Engineer: What is the target, and where does the binder sit on it?

Analyst: It is a thioredoxin from Alteribacter. The binder, a nanobody, covers two helical stretches and a neighbouring loop, where hydrophobic side chains lie among charged ones. Every structure and binding effect here is computed, not measured.

Engineer: The target sequence is MIECSNEENLIKGIEQNKAIVYFYTPMCGTCALANRFLEMTEPLVEENITIYKSNIAFFPTISRAFKVESVPCAVFIEDGKPVEKMYAFQSVTNVYEQIRLFSNRRDTS

The starting nanobody, numbered sequentially rather than by an antibody scheme, is QVQLVESGGGLVQAEGSLRLSCLVSGDVKDIYLMGWYRQAPGKQREFVARIYLDVVTTYADSVRGRFTISKDNSKKTLYLQMGSLQPEDTAVYYCRLVRSGKYWGQGTQVTVSS

Predicted structure:
């Protein structure tokens, strides 16, 4: 995962390809678990998908625009469009399945 | 299909102002990320400004504080307000739309004289 520290660099990354933006805060136990699930699934992710790790405190404008209500939260982005949000990571298997469904999207709308 | 048409370029004196427009036509739904790029003769096309989700704007360091990107969704138009123009801003300015298939306009010439 790529640690992203400001909104400008995150938007530059979103412009390039499909992205997953994982929002967290320090000292968040459920975030630590979500982070581990993402680390375990990342080797199985297609090369054209980049996973950004983002401390939400540094992303006030973009997190509000995504309507992120709590952390941990993964926002799935295709062609700049936030197409899905995930709050309940549940398991490595669930995280992998959600990423797999995202990587197979062909809808251009 | 989407088409982008820039306008508003021209000749302006240093320290002057221009506003560029980019009209978006065709299938215009689901537009989330747009921007302006420029290319001076003999140089690579470079980033100028970007607007995301209508609210998050970013700028190249060379134009920060002088240029403002904005969008009017009712007119389907992206704007670049350029102030304090300098000869180094002379370039063809291109509108870009990020969507399935990267879209570019044909460009509009901006020439800043001393």
């Amino acid at each position: 995962m790529i640690e992203c520290s400001n909104e400008e660099n995150l938007i530059k990354g979103i412009e390039q390809n499909k992205a997953i933006v994982y929002f967290y805060t320090p000292m968040c136990g459920t975030c630590a678990l979500a982070n581990r699930f993402l680390e375990m699934t990342e080797p199985l992710v297609e090369e054209n998908i980049t996973i950004y790790k983002s401390n939400i405190a540094f992303f006030p404008t973009i997190s509000r625009a995504f309507k992120v209500e709590s952390v941990p939260c993964a926002v799935f982005i295709e062609d700049g469009k936030p197409v899905e949000k995930m709050y309940a990571f549940q398991s490595v298997t669930n995280v992998y399945e959600q990423i797999r469904l995202f990587s197979n999207r062909r809808d251009t709308s | 299909q989407v088409q982008l048409v820039e306008s508003g370029g021209g000749l302006v004196q240093a320290e002057g102002s221009l506003r560029l427009s980019c009209l978006v036509s065709g299938d215009v739904k689901d537009i989330y990320l747009m921007g302006w790029y420029r290319q001076a003769p003999g140089k690579q096309r470079e980033f100028v400004a970007r607007i995301y989700l209508d609210v998050v704007t970013t700028y190249a360091d060379s134009v920060r504080g002088r240029f403002t990107i904005s969008k009017d969704n009712s007119k389907k138009t992206l704007y670049l307000q350029m102030g304090s123009l300098q000869p180094e801003d002379t370039a063809v300015y291109y509108c870009r739309l990020v969507r399935s298939g990267k879209y570019w306009g044909q460009g509009t010439q901006v020439t800043v004289s001393s």

For the first trial, true or false: Asp30Gly makes the nanobody a weaker binder.

Analyst: False; predicted binding barely shifts. Asp30, in CDR1, only grazes target Lys81, so glycine has little to lose. The start remains the running best.

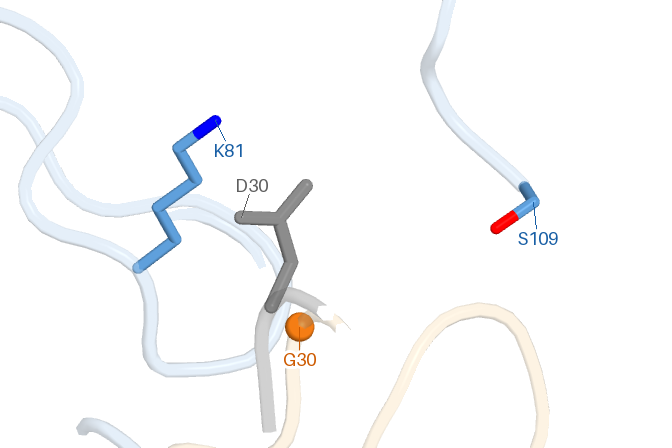
Asp30Gly near target Lys81 and Ser109, with the old side chain gray, the new one orange and target residues blue. Dashes in these pictures mark polar contacts in a single prediction; the text goes by what most predictions agree on, which may be fewer bonds.

Engineer: Does binding get worse or better with Gly101Pro?

Analyst: Better, the prediction says, making this the running best. Neither residue at this CDR3 position holds a steady contact. Elsewhere, binder Val55 gains target Thr61, while binder Val56 loses target Ile62. Proline restricts the backbone and may steady the loop, but the contacts alone don't explain the gain.

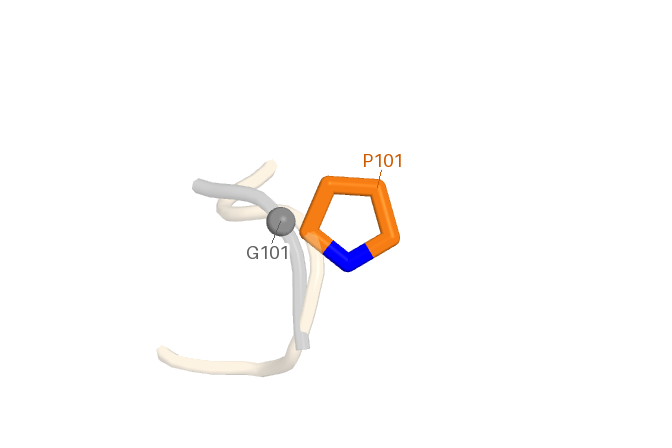
Gly101Pro, with no target residue close enough to draw.

Engineer: If we introduce Arg96Lys, should we expect improvement?

Analyst: No, expect no meaningful change, so it isn't adopted. Arg96, in CDR3, rests against target Glu15 and forms a salt bridge with it. Lysine keeps the positive charge and the bridge, which probably explains the tie.

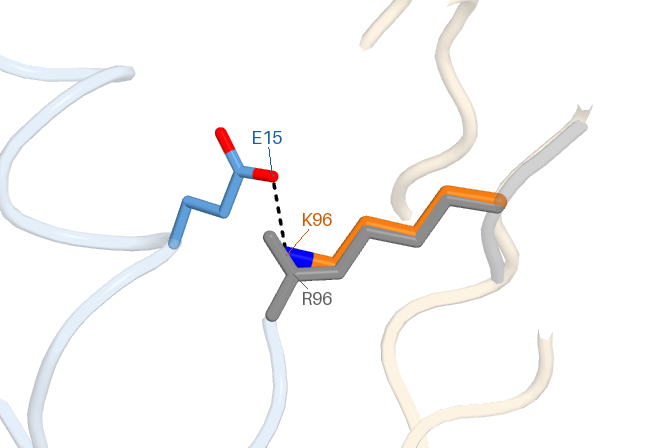
Arg96Lys beside target Glu15.

Engineer: Compared with the running best, does Asp30Leu/Tyr52Phe/Ser100Asn improve binding?

Analyst: No, predicted binding falls sharply, and the modelled placement becomes unreliable. In the running best, Asp30 forms a salt bridge with target Lys81, and Ser100 hydrogen-bonds to target Asp79 and Asp107. Tyr52, in CDR2, lies against target Ile11, Ile14, Phe66 and Gly80, and hydrogen-bonds to that glycine's backbone. Leucine lacks the charge and phenylalanine the hydroxyl, but no single swap can be blamed.

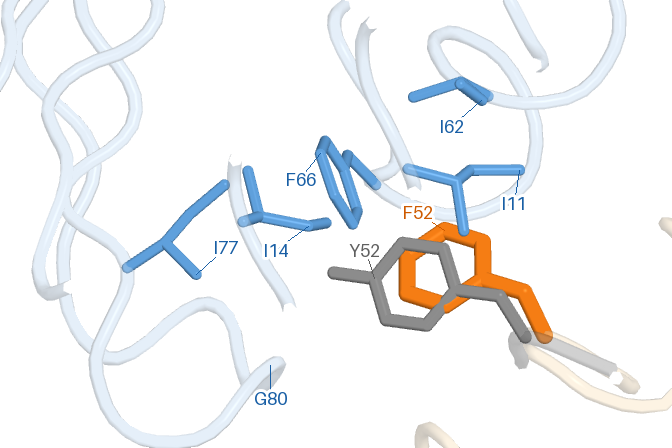
Tyr52Phe among target Ile11, Ile14, Ile62, Phe66, Ile77 and Gly80.

Engineer: How does Lys29Phe/Asp30Gly/Arg99Gln change affinity?

Analyst: It probably lowers it, by the prediction, so we drop it. Gly30 gives up the bridge to target Lys81. Position 29 has no steady contact either way, and Gln99 brushes target Asp79 as arginine does. Removing positive charge near that aspartate might hurt, but the cause isn't isolated.

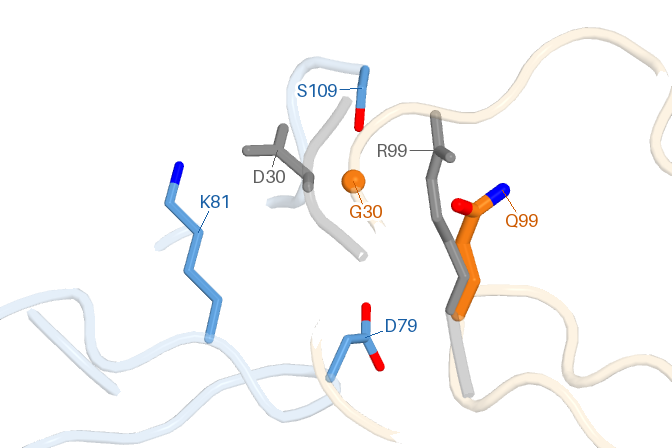
Asp30Gly and Arg99Gln with target Asp79, Lys81 and Ser109.

Engineer: Give me a call on Val98His: keep, cut, or indifferent?

Analyst: Cut; predicted binding worsens greatly. Val98, in CDR3, fits against target Glu15 and Asp79, whereas the histidine version finds no dependable position on the target. The space probably suits a compact side chain better than a bulky, polar ring.

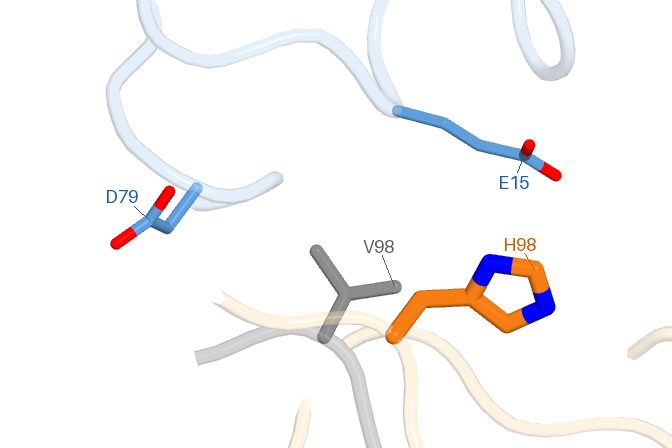
Val98His with target Glu15 and Asp79.

Engineer: True or false: Asp30Lys/Tyr52Phe/Arg96Thr weakens binding.

Analyst: True, it is predicted to be far weaker, and is discarded. Phe52 keeps the tyrosine's packing but loses the hydrogen bond to target Gly80. Lys30 loses the bridge to target Lys81. Thr96 scarcely reaches target Glu15, though binder Lys102 takes over that bridge. Both trials containing Phe52 fare badly, which suggests the hydroxyl matters without proving it.

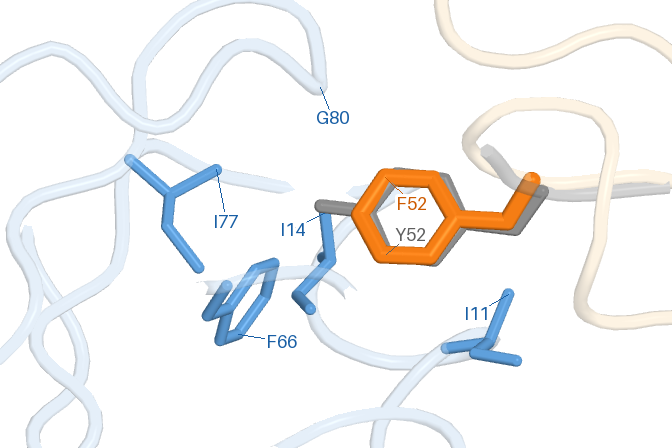
Tyr52Phe with target Ile11, Ile14, Phe66, Ile77 and Gly80.

Engineer: Is binding worse or better with Arg96Ala?

Analyst: Most likely neither, as modelled, so the running best stands. Alanine loses hold of target Glu15, but binder Lys102 again supplies a salt bridge. I infer that the glutamate can take its positive partner from either position.

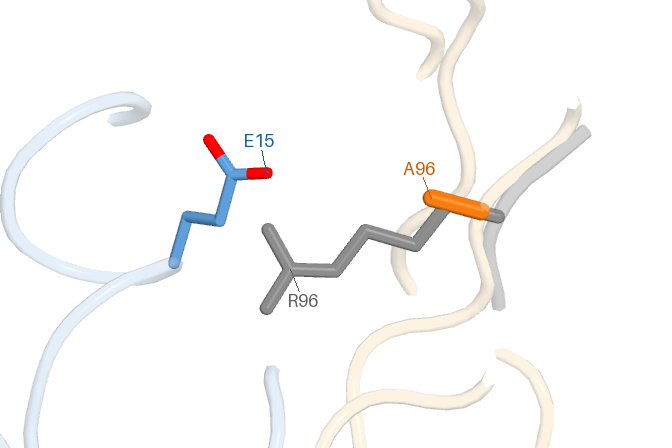
Arg96Ala near target Glu15.

Engineer: Should we expect improvement from Tyr32Met/Tyr52Leu/Leu53Val?

Analyst: No, expect a steep decline, with no trustworthy placement, so it is rejected. Binder Tyr32 covers target Gly80, Lys81 and Pro82, Leu53 meets target Ala65 and Phe66, and Tyr52 spans the hydrophobic patch. Losing two rings and shortening the leucine plausibly removes too much fitted surface, though their shares are unknown.

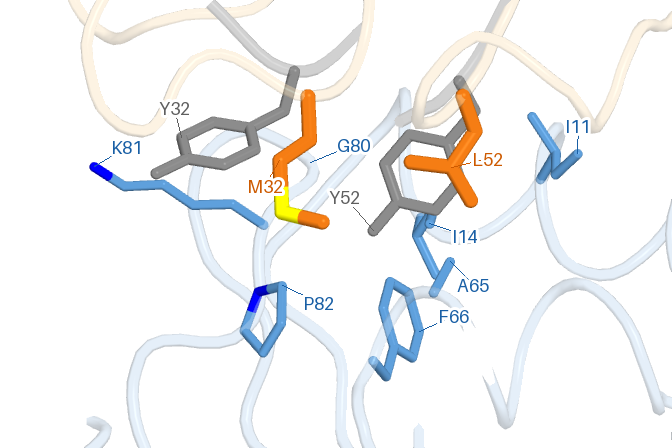
Tyr52Leu and Tyr32Met with target Ile11, Ile14, Ala65, Phe66, Gly80, Lys81 and Pro82.

Engineer: Against the running best, does Val28Thr/Arg96Lys/Lys102Asn bind better?

Analyst: Yes, predicted binding improves, and all three swaps go forward. Lys96 retains the bridge to target Glu15, Asn102 drops the old lysine's faint touch on that residue, and position 28 stays without steady contact. Arg96Lys alone is neutral, so the other swaps or the combination presumably help. The contacts don't show how.

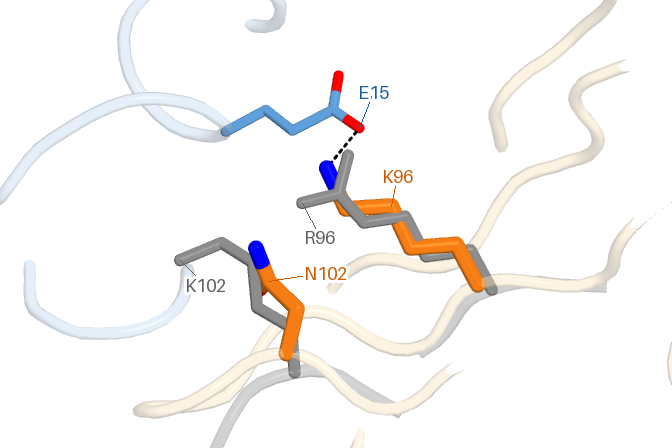
Arg96Lys and Lys102Asn near target Glu15.

Engineer: What does Tyr59Phe do to affinity?

Analyst: It is predicted to leave it about unchanged, so Tyr59 stays. Either ring at this CDR2 position only skims target Glu8, and the hydroxyl seems to contribute little.

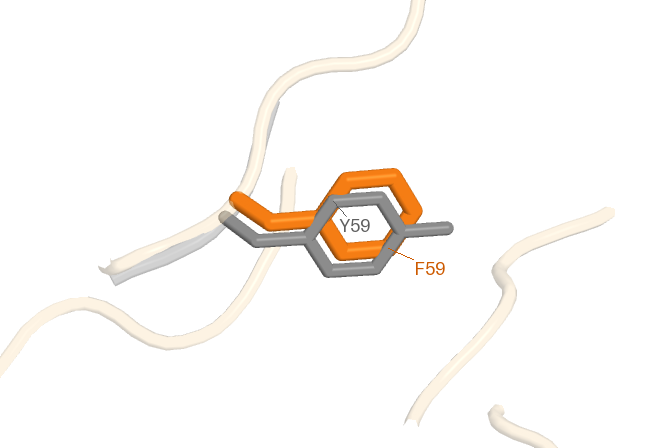
Tyr59Phe, with no target residue near enough to draw.

Engineer: Keep, cut, or indifferent on Leu33Val?

Analyst: Cut; modelled binding is much worse. Leu33, in CDR1, nestles against target Ile11, Ile14 and Glu15, and with valine the complex can't be placed with confidence. Valine is also hydrophobic, but shorter and branched nearer the backbone, so reach and shape appear to matter.

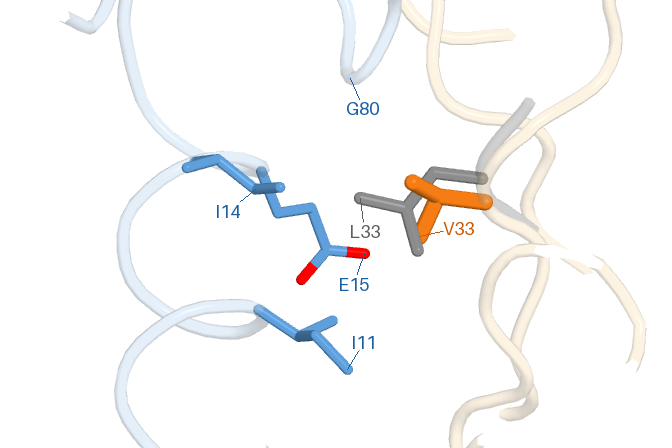
Leu33Val with target Ile11, Ile14, Glu15 and Gly80.

Engineer: True or false: Asp30Gly, on the present running best, weakens binding.

Analyst: False; computed binding hardly moves, and Asp30 stays. This time glycine removes a full salt bridge to target Lys81, so that bridge looks dispensable. Charge pairs exposed to water often add little.

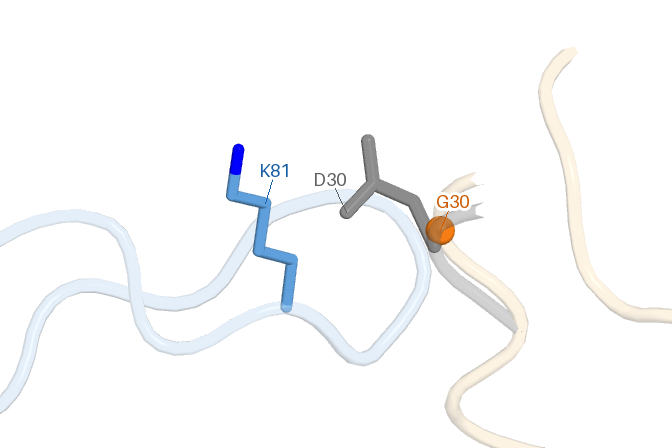
Asp30Gly beside target Lys81.

Engineer: Does Arg50His make binding worse or better?

Analyst: Better, according to the prediction, and it becomes the running best. Arg50, in CDR2, lies against target Ile11 and Lys12 and forms a salt bridge with Glu15. Histidine touches all three and hydrogen-bonds to the glutamate instead. Binder Phe47 gains target Glu8 and Lys12, and binder Thr58 gains Glu7, while the Asp30 bridge and Tyr32's contact with target Pro82 go. The shorter, largely neutral ring may let the helix sit closer and avoid repelling Lys12.

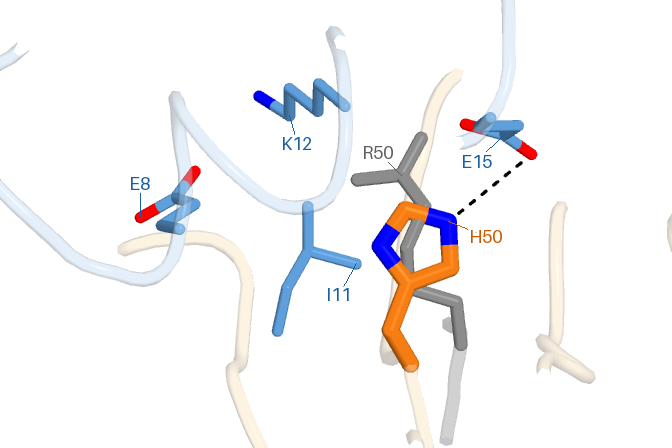
Arg50His with target Glu8, Ile11, Lys12 and Glu15.

Engineer: If we introduce Thr58Ser, should the binder improve?

Analyst: No, expect a decline, so Thr58 stays. This CDR2 threonine touches target Glu7 and Glu8, while serine keeps only Glu8. Binder Phe47 loses its new contacts and binder Tyr37 its hydrogen bond to target Glu15, although the Asp30 bridge and the Pro82 contact return. Threonine's methyl group may help seat the binder along the helix.

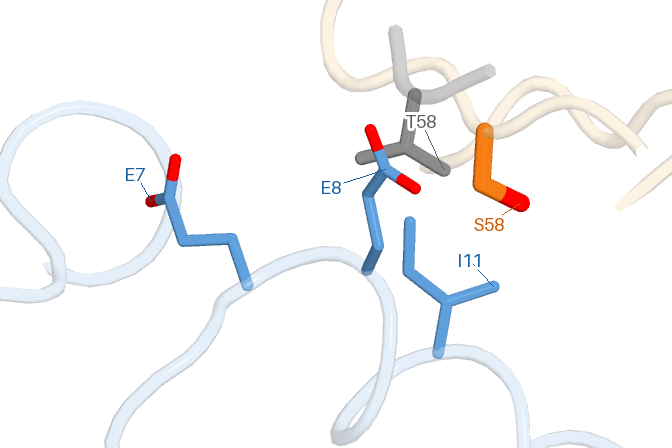
Thr58Ser with target Glu7, Glu8 and Ile11.

Engineer: Does Tyr32Thr/Leu33Met/Tyr52Met improve on the running best?

Analyst: No, predicted binding drops heavily, and no convincing arrangement emerges. The swaps replace Tyr32 over target Gly80 and Lys81, along with Leu33 and Tyr52, which share target Ile11 and Ile14. Flexible methionines may not reproduce that fit, and Met52 has no hydroxyl for Gly80, but the effects can't be separated.

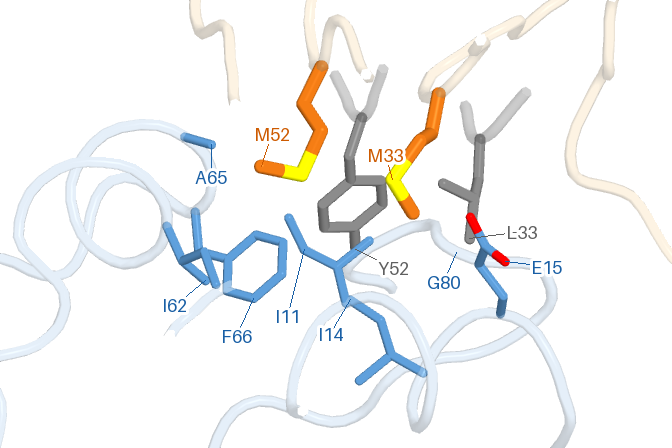
Tyr52Met and Leu33Met with target Ile11, Ile14, Glu15, Ile62, Ala65, Phe66 and Gly80.

Engineer: Which design is best overall?

Analyst: The one carrying Val28Thr/Arg50His/Arg96Lys/Gly101Pro/Lys102Asn. It is predicted to bind far better than the start, with a confidently modelled interface. Its sequence is QVQLVESGGGLVQAEGSLRLSCLVSGDTKDIYLMGWYRQAPGKQREFVAHIYLDVVTTYADSVRGRFTISKDNSKKTLYLQMGSLQPEDTAVYYCKLVRSPNYWGQGTQVTVSS

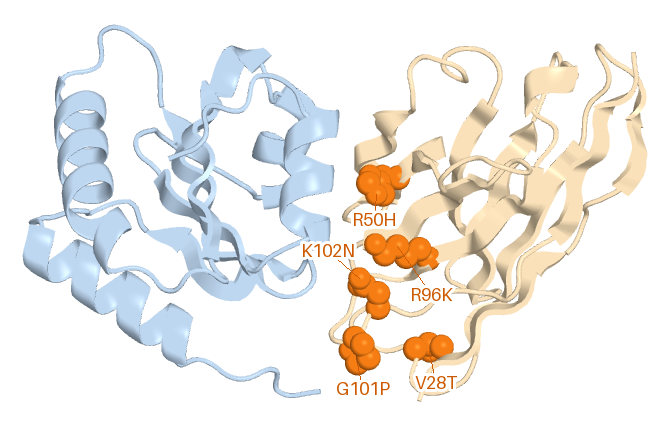
The final complex, with the target pale blue, the binder pale orange and the changed side chains as orange spheres.

Engineer: What does this target want from a binder?

Analyst: The predictions favor fitted hydrophobic cover over target Ile11, Ile14, Ile62 and Phe66, supplied by binder Leu33, Tyr52, Leu53 and Val56. Tyr52 also hydrogen-bonds to the target's Gly80 backbone, with Tyr32 lying alongside that loop, though both tyrosines are only tested in combinations.

Around target Glu15, they favor hydrogen bonds from binder Tyr37 and His50, a compact Val98, and a nearby positive charge such as Lys96. Along target Glu7 and Glu8, they favor Thr58, with Phe47 and a salt bridge from Arg64 also meeting Glu8. Proline is preferred to glycine at binder position 101, while the Asp30 charge and Tyr59 hydroxyl appear optional. They argue against shortening Leu33 or Thr58, putting histidine at 98, and combinations that replace Tyr52.